# Contact Chemistry of a Minibinder on Nob1 from Ignisphaera

## Starting design

The target is the endoribonuclease Nob1 from Ignisphaera, a relative of the nucleases that help mature ribosomal RNA; the sequence shown may be one domain of it. The binder is a 73-residue minibinder. Every structure and binding verdict here is computed, and none is measured.

Target sequence: MLDFDIRCEAQERVLVLDTAAFLAGLQLHIYGHRLVTVPRVIEEVKDEASVRGLEMALTVNRVEVVEPKKEYREQARSIAKDVGSLTKLSETDLDVLALALQLRDVGCRVVVVTDDYSLQNTVALIGIEFQPVKSTGIKRPRLFRKSLNTS

Starting binder sequence: DDFYKYLDDPEKMFELMLEYIKENGVDLSPPIGNAILIIIILVRSGASKELIEFLLEQFFILVEEEKKQQENQ

A model of the two together, with the target as the first chain:
């Protein structure tokens, strides 16, 4: 469909967001960092996005959405199989891993943002940095907590 | 230019969005391409009509902003 070759300046720090990172609203609170994610994350958040359309509109220019190339999807599955995590990673996790591999190959300094232990372990074993969503210094958005408490 | 007929048709929506930027004399820039991709993913996934309509409004604003920028360059 759209064919964009993503590029990085040498060692440009790029944060790859999984679904939980996206739902926590990192893209609305982190500035000065290049944020990327995969189409499957957008698919997974569609119901929340329908409720919070304004937040989704603010996201459109803050997060790049990149379809991983087939060769990196294949590499991601092979790596997950070799390290024993294939059955523990969702299709979305595999796409996140694939995008991380692709970005590393083009020279980015990749950080995968995820609380999923299996994904964290997988990326760490192949030398890709990760950061837990809870460790970004961003608490759950006050709007979400206030809604839950006042309902 | 009848986007609201095709809120559940990603291929037609994509055609209309590309025609819209062409008719406005705007190049397919990375920001516009990213907005198109997000909207098409959501159309394909069956996101609510209200969300798609809201995001289309943002897409139209983005195209108008890019048009003004390109005319001044």
């Amino acid at each position: 469909m759209l064919d964009f070759d993503i590029r990085c300046e040498a060692q440009e720090r790029v944060l790859v967001l999984d679904t939980a990172a996206f739902l926590a609203g990192l893209q609305l609170h982190i500035y000065g960092h290049r944020l990327v994610t995969v189409p499957r994350v957008i698919e997974e958040v569609k119901d929340e996005a329908s409720v919070r359309g304004l937040e989704m509109a603010l996201t459109v220019n803050r997060v790049e959405v990149v379809e991983p190339k087939k060769e990196y999807r294949e590499q991601a599955r092979s790596i997950a199989k070799d390290v024993g995590s294939l059955t523990k990673l969702s299709e979305t996790d595999l796409d996140v891993l694939a995008l991380a591999l692709q970005l590393r190959d083009v020279g980015c300094r990749v950080v995968v943002v995820t609380d999923d232990y299996s994904l964290q372990n997988t990326v760490a074993l192949i030398g890709i940095e990760f950061q837990p969503v809870k460790s970004t210094g961003i608490k759950r958005p006050r709007l979400f907590r206030k809604s839950l408490n006042t309902s | 230019d009848d986007f609201y007929k095709y809120l559940d048709d990603p291929e037609k929506m994509f055609e209309l969005m590309l025609e819209y930027i062409k008719e406005n004399g705007v190049d397919l820039s990375p920001p516009i391409g990213n907005a198109i991709l997000i909207i098409i993913i959501l159309v394909r996934s069956g996101a609510s009509k209200e969300l798609i309509e809201f995001l289309l409004e943002q897409f139209f604003i983005l195209v108008e902003e890019e048009k003004k920028q390109q005319e001044n360059q």

Helix 2 of the binder supplies much of the interface. Its N34 side chain hydrogen-bonds to the backbone of the target's V60, V63 and V65, while I38 packs against the target's V60 and V65. Further along, I41 and L42 cover the target's P39, I42, E43 and K46. In the loop that follows, S48 hydrogen-bonds to the target's S50, partly through its own backbone. Helix 3 adds L51, F54, L55 and Q58 along the target's A49 to A57 stretch, and F14 and L28 rest on the target's L2.

## Step 1: L37Q + A47Q + S48Q

L37, on helix 2, packs on the target's V65. In the loop after that helix, A47 only grazes the target's K46 and S50, and S48 hydrogen-bonds to the target's S50. It is the L37Q + A47Q + S48Q variant whose binding is assessed here, and that binding is predicted to be far weaker than that of the best design so far, which is kept. Q37 still packs on V65 and Q47 gains contact with K46, but Q48 merely brushes S50. Losing the serine's hydrogen bonds probably contributes, though the three mutations are not separated.

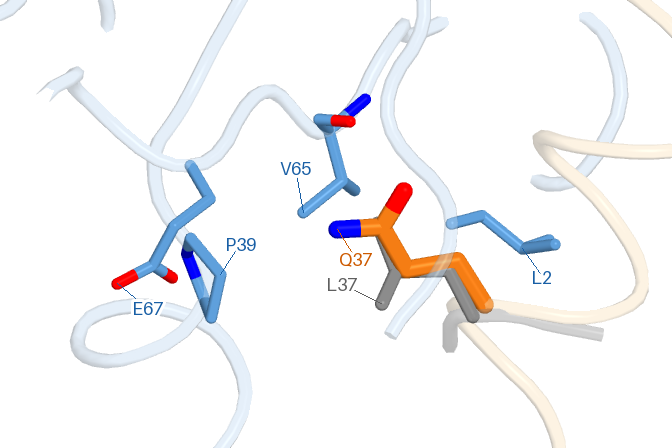
Close-up of L37Q, with the old side chain in gray, the new one in orange and the target's L2, P39, V65 and E67 in blue. Dashes in these pictures mark polar contacts in a single prediction; the text goes by what most predictions agree on, which may be fewer bonds.

## Step 2: I38M + R44M

Both mutations are on helix 2. I38 packs on the target's V60 and V65, whereas R44 has no steady target contact. If I38M + R44M is engineered into this binder, the target is expected to find it a much looser partner, so the best design so far stands. The model settles on no reliable bound arrangement, leaving no new contacts to read. Methionine is also nonpolar, so polarity does not explain the loss; its longer, more flexible side chain may fit less well.

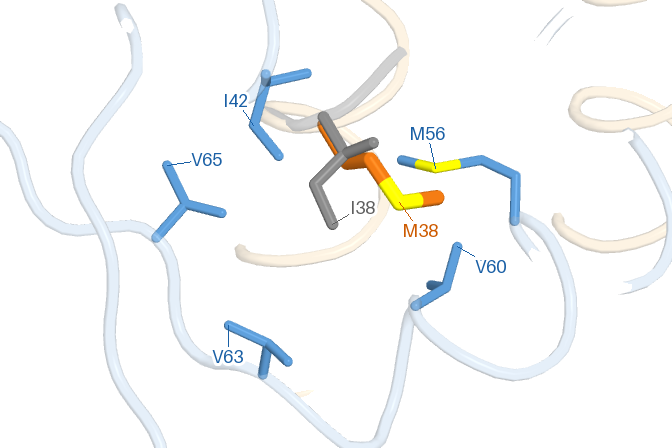
Close-up of I38M, laid onto the earlier design's pose, with the target's I42, M56, V60, V63 and V65.

## Step 3: N34Y + F54E

N34 hydrogen-bonds through its side chain to the backbone of the target's V60, V63 and V65. F54, on helix 3, packs on the target's G53, L54 and A57. All told, the N34Y + F54E variant is predicted to bind the target much more weakly, and it is not carried forward. No dependable pose emerges. A likely reason is that bulky tyrosine cannot replace the compact amide, while glutamate puts a charge where F54 made nonpolar contacts; the shares of the two are unknown.

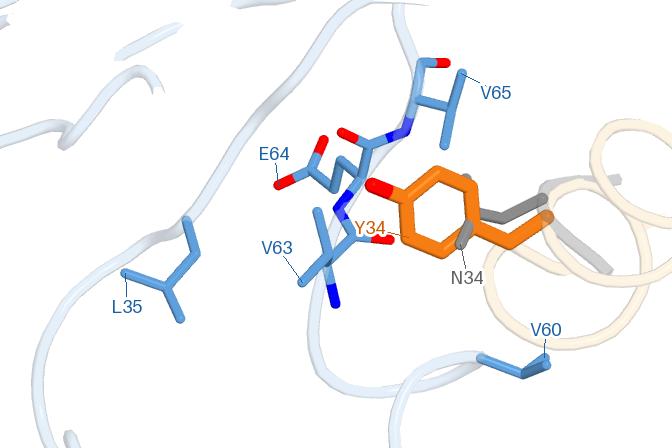
Close-up of N34Y, laid onto the earlier design's pose, with the target's L35, V60, V63, E64 and V65.

## Step 4: P31H + S48Q

P31, on helix 2, lightly touches the target's N61, and S48 again holds the target's S50 by hydrogen bonds. In terms of binding the target, P31H + S48Q presumably makes the binder far inferior to the best design so far, which remains in place. The modelled complex is too uncertain to show what H31 or Q48 does. The larger glutamine may disturb the serine's hydrogen bonding, but P31H could equally be responsible.

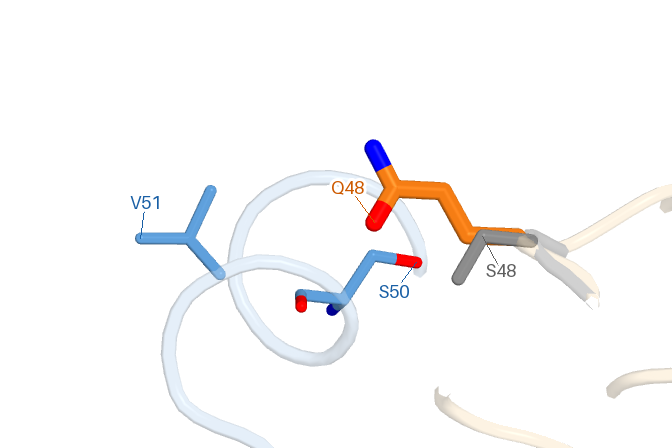
Close-up of S48Q, laid onto the earlier design's pose, with the target's S50 and V51.

## Step 5: G46Q + S48Q

Here two loop residues change together: G46, which sits lightly against the target's K46, and S48, with its hydrogen bonds to the target's S50. The predicted binding outlook for G46Q + S48Q is strongly negative, and the best design so far is unchanged. The new side chains have no trustworthy placement. Two larger side chains in a tight loop may be hard to accommodate, though neither mutation is tested alone.

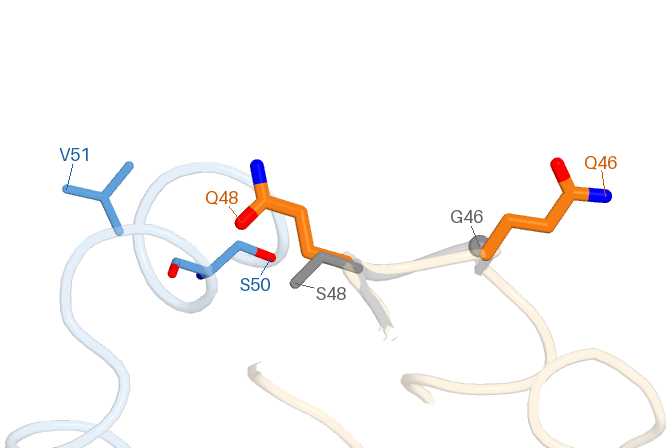
Close-up of S48Q and G46Q, laid onto the earlier design's pose, with the target's S50 and V51.

## Step 6: P31A + G33Y + Q58F

P31 lightly touches the target's N61, and G33, also on helix 2, has faint contact with the target's L2 and F4. Q58, on helix 3, packs on the target's A57. For the variant P31A + G33Y + Q58F, the predicted affinity shows a large loss, and the mutations are dropped. Y33 does pack on L2 and F4, and F58 reaches both A57 and V60. Yet I36 loses its contact with L2, and L51 loses A49 and S50. The bulky aromatics probably gain their own contacts at the expense of neighboring ones.

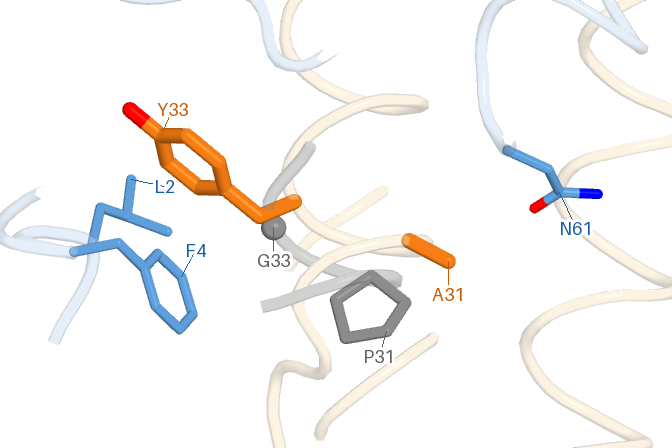
Close-up of G33Y and P31A, with the target's L2, F4 and N61.

## Step 7: P30R + L37K + Q58E

On helix 2, P30 just reaches the target's F4 and L37 packs on the target's V65; on helix 3, Q58 packs on the target's A57. It is the P30R + L37K + Q58E variant whose binding is assessed here, and that binding is predicted to be stronger than that of the best design so far. All three mutations are carried forward. R30 packs on F4, hydrogen-bonds to the backbone of D5 and forms a salt bridge with E64, despite lying near the like-charged R34. K37 packs on L2 and hydrogen-bonds to the backbone of L2 and V65, while E58 packs on V60 and hydrogen-bonds to N61. The added polar and charged contacts plausibly help, but the gain belongs to the set.

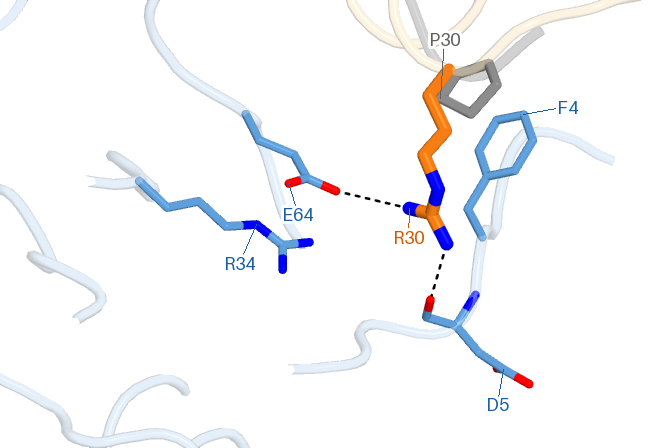
Close-up of P30R, with the target's F4, D5, R34 and E64.

## Step 8: L18F + N34E + A47P

L18, on helix 1, skims the target's M1, and A47 lightly meets the target's K46 and S50. N34 keeps its hydrogen bonds to the backbone of the target's V60, V63 and V65 and also packs on the target's E64. If L18F + N34E + A47P is engineered into this binder, the target is expected to find it a much looser partner, and the best design so far is retained. No reliable contacts can be assigned. Glutamate at 34 would put a negative charge beside E64, a plausible source of repulsion, although the other two mutations may contribute.

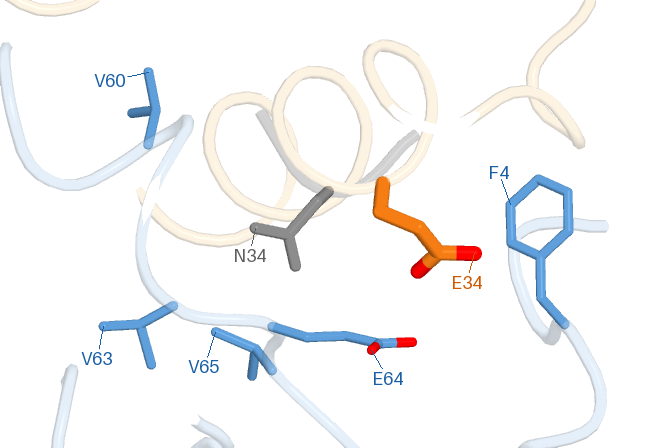
Close-up of N34E, laid onto the earlier design's pose, with the target's F4, V60, V63, E64 and V65.

## Step 9: I36Y + I41W

Two helix 2 isoleucines become large aromatics. I36 packs on the target's L2, and I41 packs on the target's P39, I42 and E43. All told, the I36Y + I41W variant is predicted to bind the target much more weakly, so both isoleucines stay. The model gives no firm bound arrangement. The likely problem is size, since both replacements are much bulkier than isoleucine, but the pair does not show which one matters more.

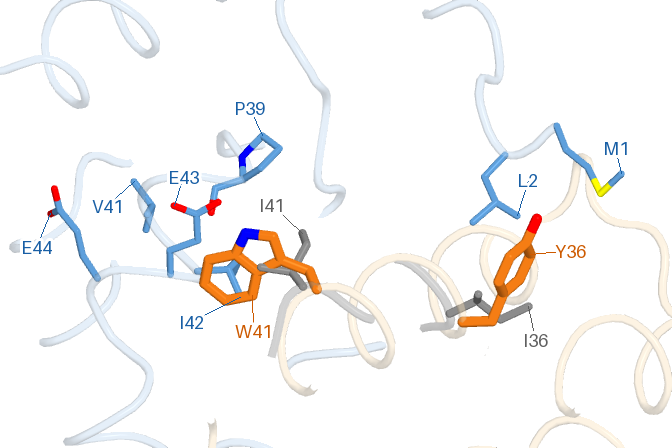
Close-up of I41W and I36Y, laid onto the earlier design's pose, with the target's M1, L2, P39, V41, I42, E43 and E44.

## Step 10: D27N + F54L

D27, in the loop before helix 2, has no steady target contact. F54, on helix 3, packs on the target's G53 in the best design so far. In terms of binding the target, D27N + F54L presumably makes the binder superior to that design, and both mutations are carried forward. N27 still makes no steady contact, and L54 packs on G53 just as F54 did. Leucine preserves the nonpolar character of the position, but the listed contacts do not explain the improvement.

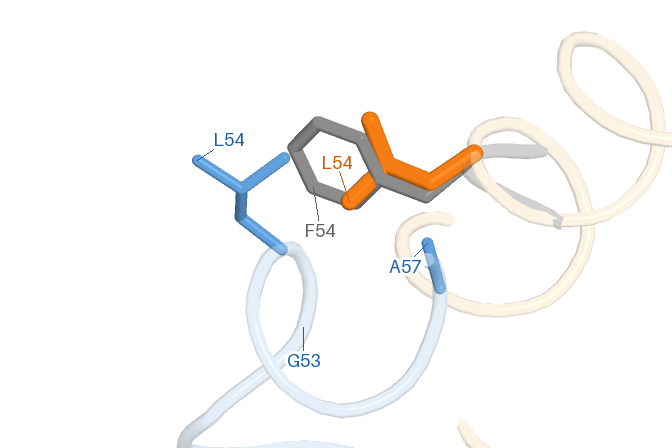
Close-up of F54L, with the target's G53, L54 and A57.

## Step 11: P31Y + I41F

P31 has slight contact with the target's N61, while I41 packs on the target's P39, I42 and E43. The predicted binding outlook for P31Y + I41F is strongly negative, and the best design so far is kept. Neither new side chain has a dependable position. Phenylalanine is nonpolar like isoleucine, so its aromatic bulk is the likelier difficulty at 41; P31Y may also play a part.

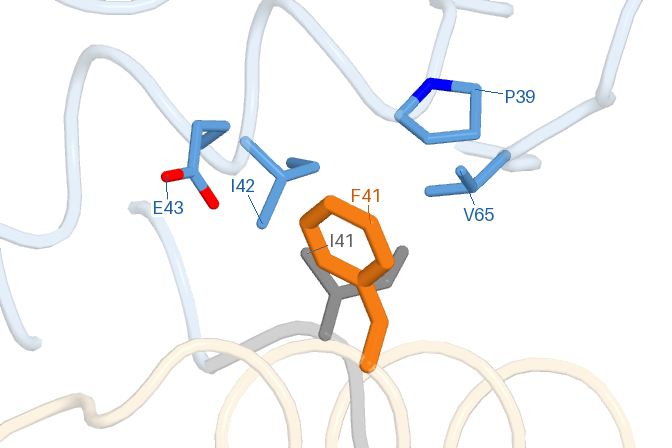
Close-up of I41F, with the target's P39, I42, E43 and V65.

## Step 12: I38R + S45A

I38 packs on the target's V60 and V65, and S45, further along helix 2, packs on the target's K46. For the variant I38R + S45A, the predicted affinity shows a large loss, and neither mutation is kept. No convincing pose is available. Arginine would bring a positive charge to a contact made with two valines, which probably costs binding; the effect of S45A cannot be separated.

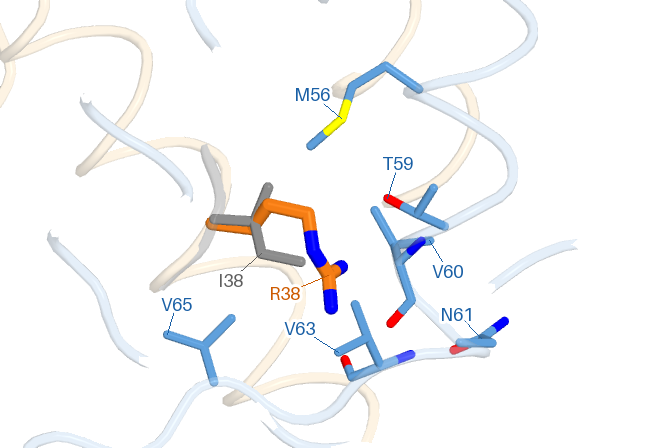
Close-up of I38R, laid onto the earlier design's pose, with the target's M56, T59, V60, N61, V63 and V65.

## Step 13: F14I + L55K

F14, on helix 1, packs on the target's L2, and L55, on helix 3, packs on the target's A57. It is the F14I + L55K variant whose binding is assessed here, and that binding is predicted to be far weaker than that of the best design so far, which stands. The replacement contacts cannot be read with confidence. Lysine would place a charge against a nonpolar alanine, while isoleucine gives up the aromatic ring at 14; either could contribute.

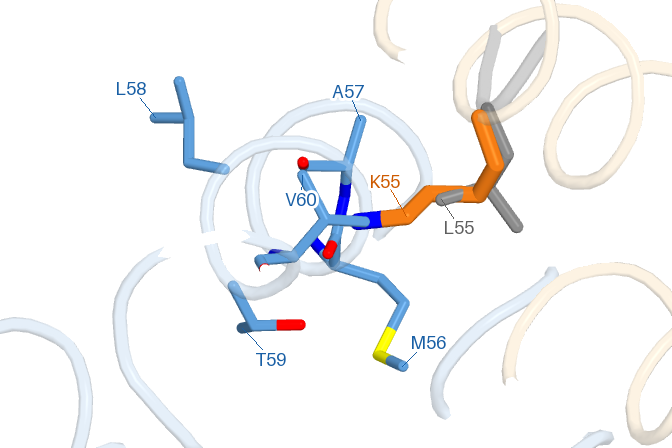
Close-up of L55K, laid onto the earlier design's pose, with the target's M56, A57, L58, T59 and V60.

## Step 14: D1S + E58V

D1, at the start of the chain, has no steady target contact. E58, on helix 3, packs on the target's A57 and V60. If D1S + E58V is engineered into this binder, the target is expected to find it a tighter partner, and both mutations are carried forward. S1 remains without steady contact, and V58 packs on the same two target residues. Elsewhere, S48 gains a hydrogen bond to S50, L54 reaches A57 and L55 reaches M56. Nonpolar valine probably suits A57 and V60 better than charged glutamate, though D1S is not tested separately.

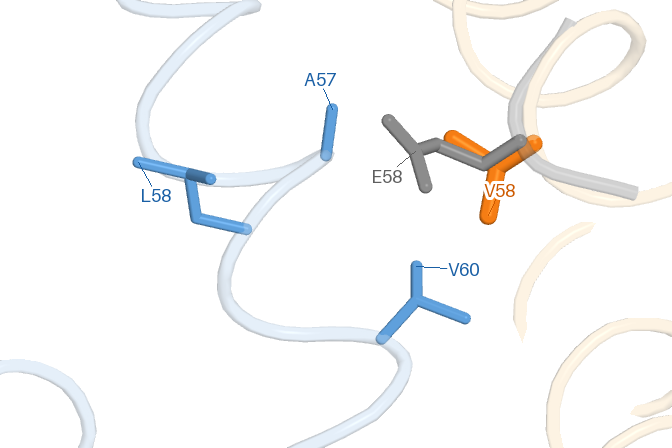
Close-up of E58V, with the target's A57, L58 and V60.

## Step 15: L42F + L55R

L42, on helix 2, packs on the target's I42 and K46, and L55 packs on the target's M56 and A57. All told, the L42F + L55R variant is predicted to bind the target much more weakly, and the best design so far is unchanged. F42 keeps both of its predecessor's contacts, but R55 only brushes L58 and N61. N34 also gives up its hydrogen bond to the backbone of V60 while gaining one to N61, S48 loses a hydrogen bond to S50, and L51 no longer packs there. The charged arginine, a poor match for M56 and A57, is the likelier culprit.

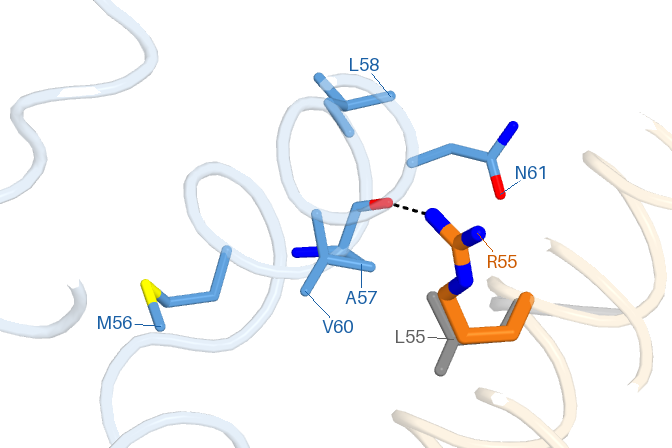
Close-up of L55R, with the target's M56, A57, L58, V60 and N61.

## Step 16: L18E + K37R + L51M

L18 barely meets the target's M1. K37 packs on the target's L2 and hydrogen-bonds to the backbone of the target's V65, while L51, on helix 3, packs on the target's A49, S50, G53 and M56. In terms of binding the target, L18E + K37R + L51M presumably makes the binder far inferior to the best design so far, and none of the three is kept. E18 has no steady contact. R37 hydrogen-bonds to the backbone of L2 and V65 and packs on F4 and V65, so it remains engaged. M51 reaches K46 but loses A49 and S50, and S48 loses its hydrogen bonds to S50. This weakened contact around S50 may explain much of the loss, but the mutations are not isolated.

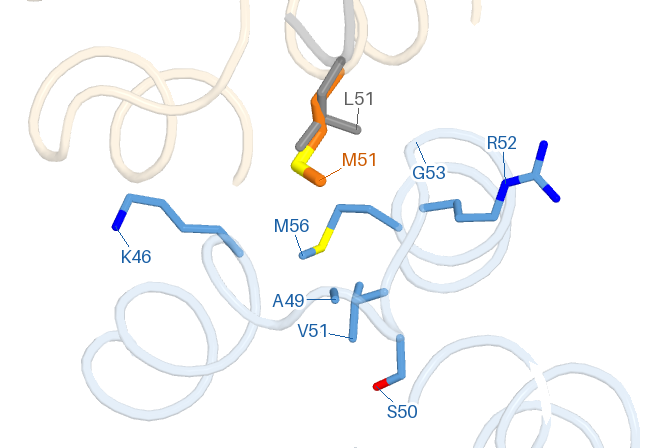
Close-up of L51M, with the target's K46, A49, S50, V51, R52, G53 and M56.

## Final design

The overall best is the design from step 14, which carries D1S, D27N, P30R, L37K, F54L and Q58V relative to the start. It is predicted to bind far better than the starting design, with a confidently modelled interface.

Final binder sequence: SDFYKYLDDPEKMFELMLEYIKENGVNLSRPIGNAIKIIIILVRSGASKELIELLLEVFFILVEEEKKQQENQ

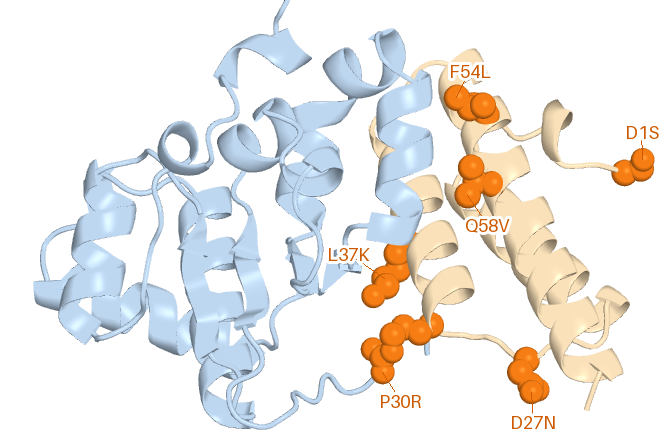
The whole final complex, with the target in pale blue, the binder in pale orange and the side chains that differ from the start as orange spheres.

## What this target wants from a binder

The predictions favor a mostly nonpolar interface with a few well-placed polar contacts. On helix 2, I38 and I41 face the target's V60 and V65 and its P39, I42 and E43. Every replacement tried at these positions accompanies a large predicted loss: methionine or arginine at 38, tryptophan or phenylalanine at 41. Keeping isoleucine is therefore the safer choice, although each change was made alongside another.

Helix 3 calls for modest nonpolar side chains. Leucine at 51 and 55 covers the target's A49 to A57 stretch, and both lysine and arginine at 55 appear in much weaker variants. Leucine at 54 and valine at 58 belong to improved designs, whereas glutamate at 54 and phenylalanine at 58 appear in poorer ones. Glutamate at 58 also belongs to an improved set, so charge is tolerated there, even if valine looks preferable.

Polar groups pay off where they have a partner. N34 should stay, since its side chain hydrogen-bonds to the backbone of the target's V60, V63 and V65; tyrosine and glutamate both coincide with large losses. S48 is best left as serine beside the target's S50, because glutamine fares badly in every combination tried. R30 can pair with the target's E64, and K37 can reach the backbone near the target's L2 and V65. Arginine at 37 keeps similar hydrogen bonds, so its place in a losing set does not show that it is unsuitable.

The main things to avoid are charge against the target's nonpolar patches, large aromatics in place of the helix 2 isoleucines, and bulk near S48. Because every step combines mutations, these remain predicted preferences rather than isolated effects.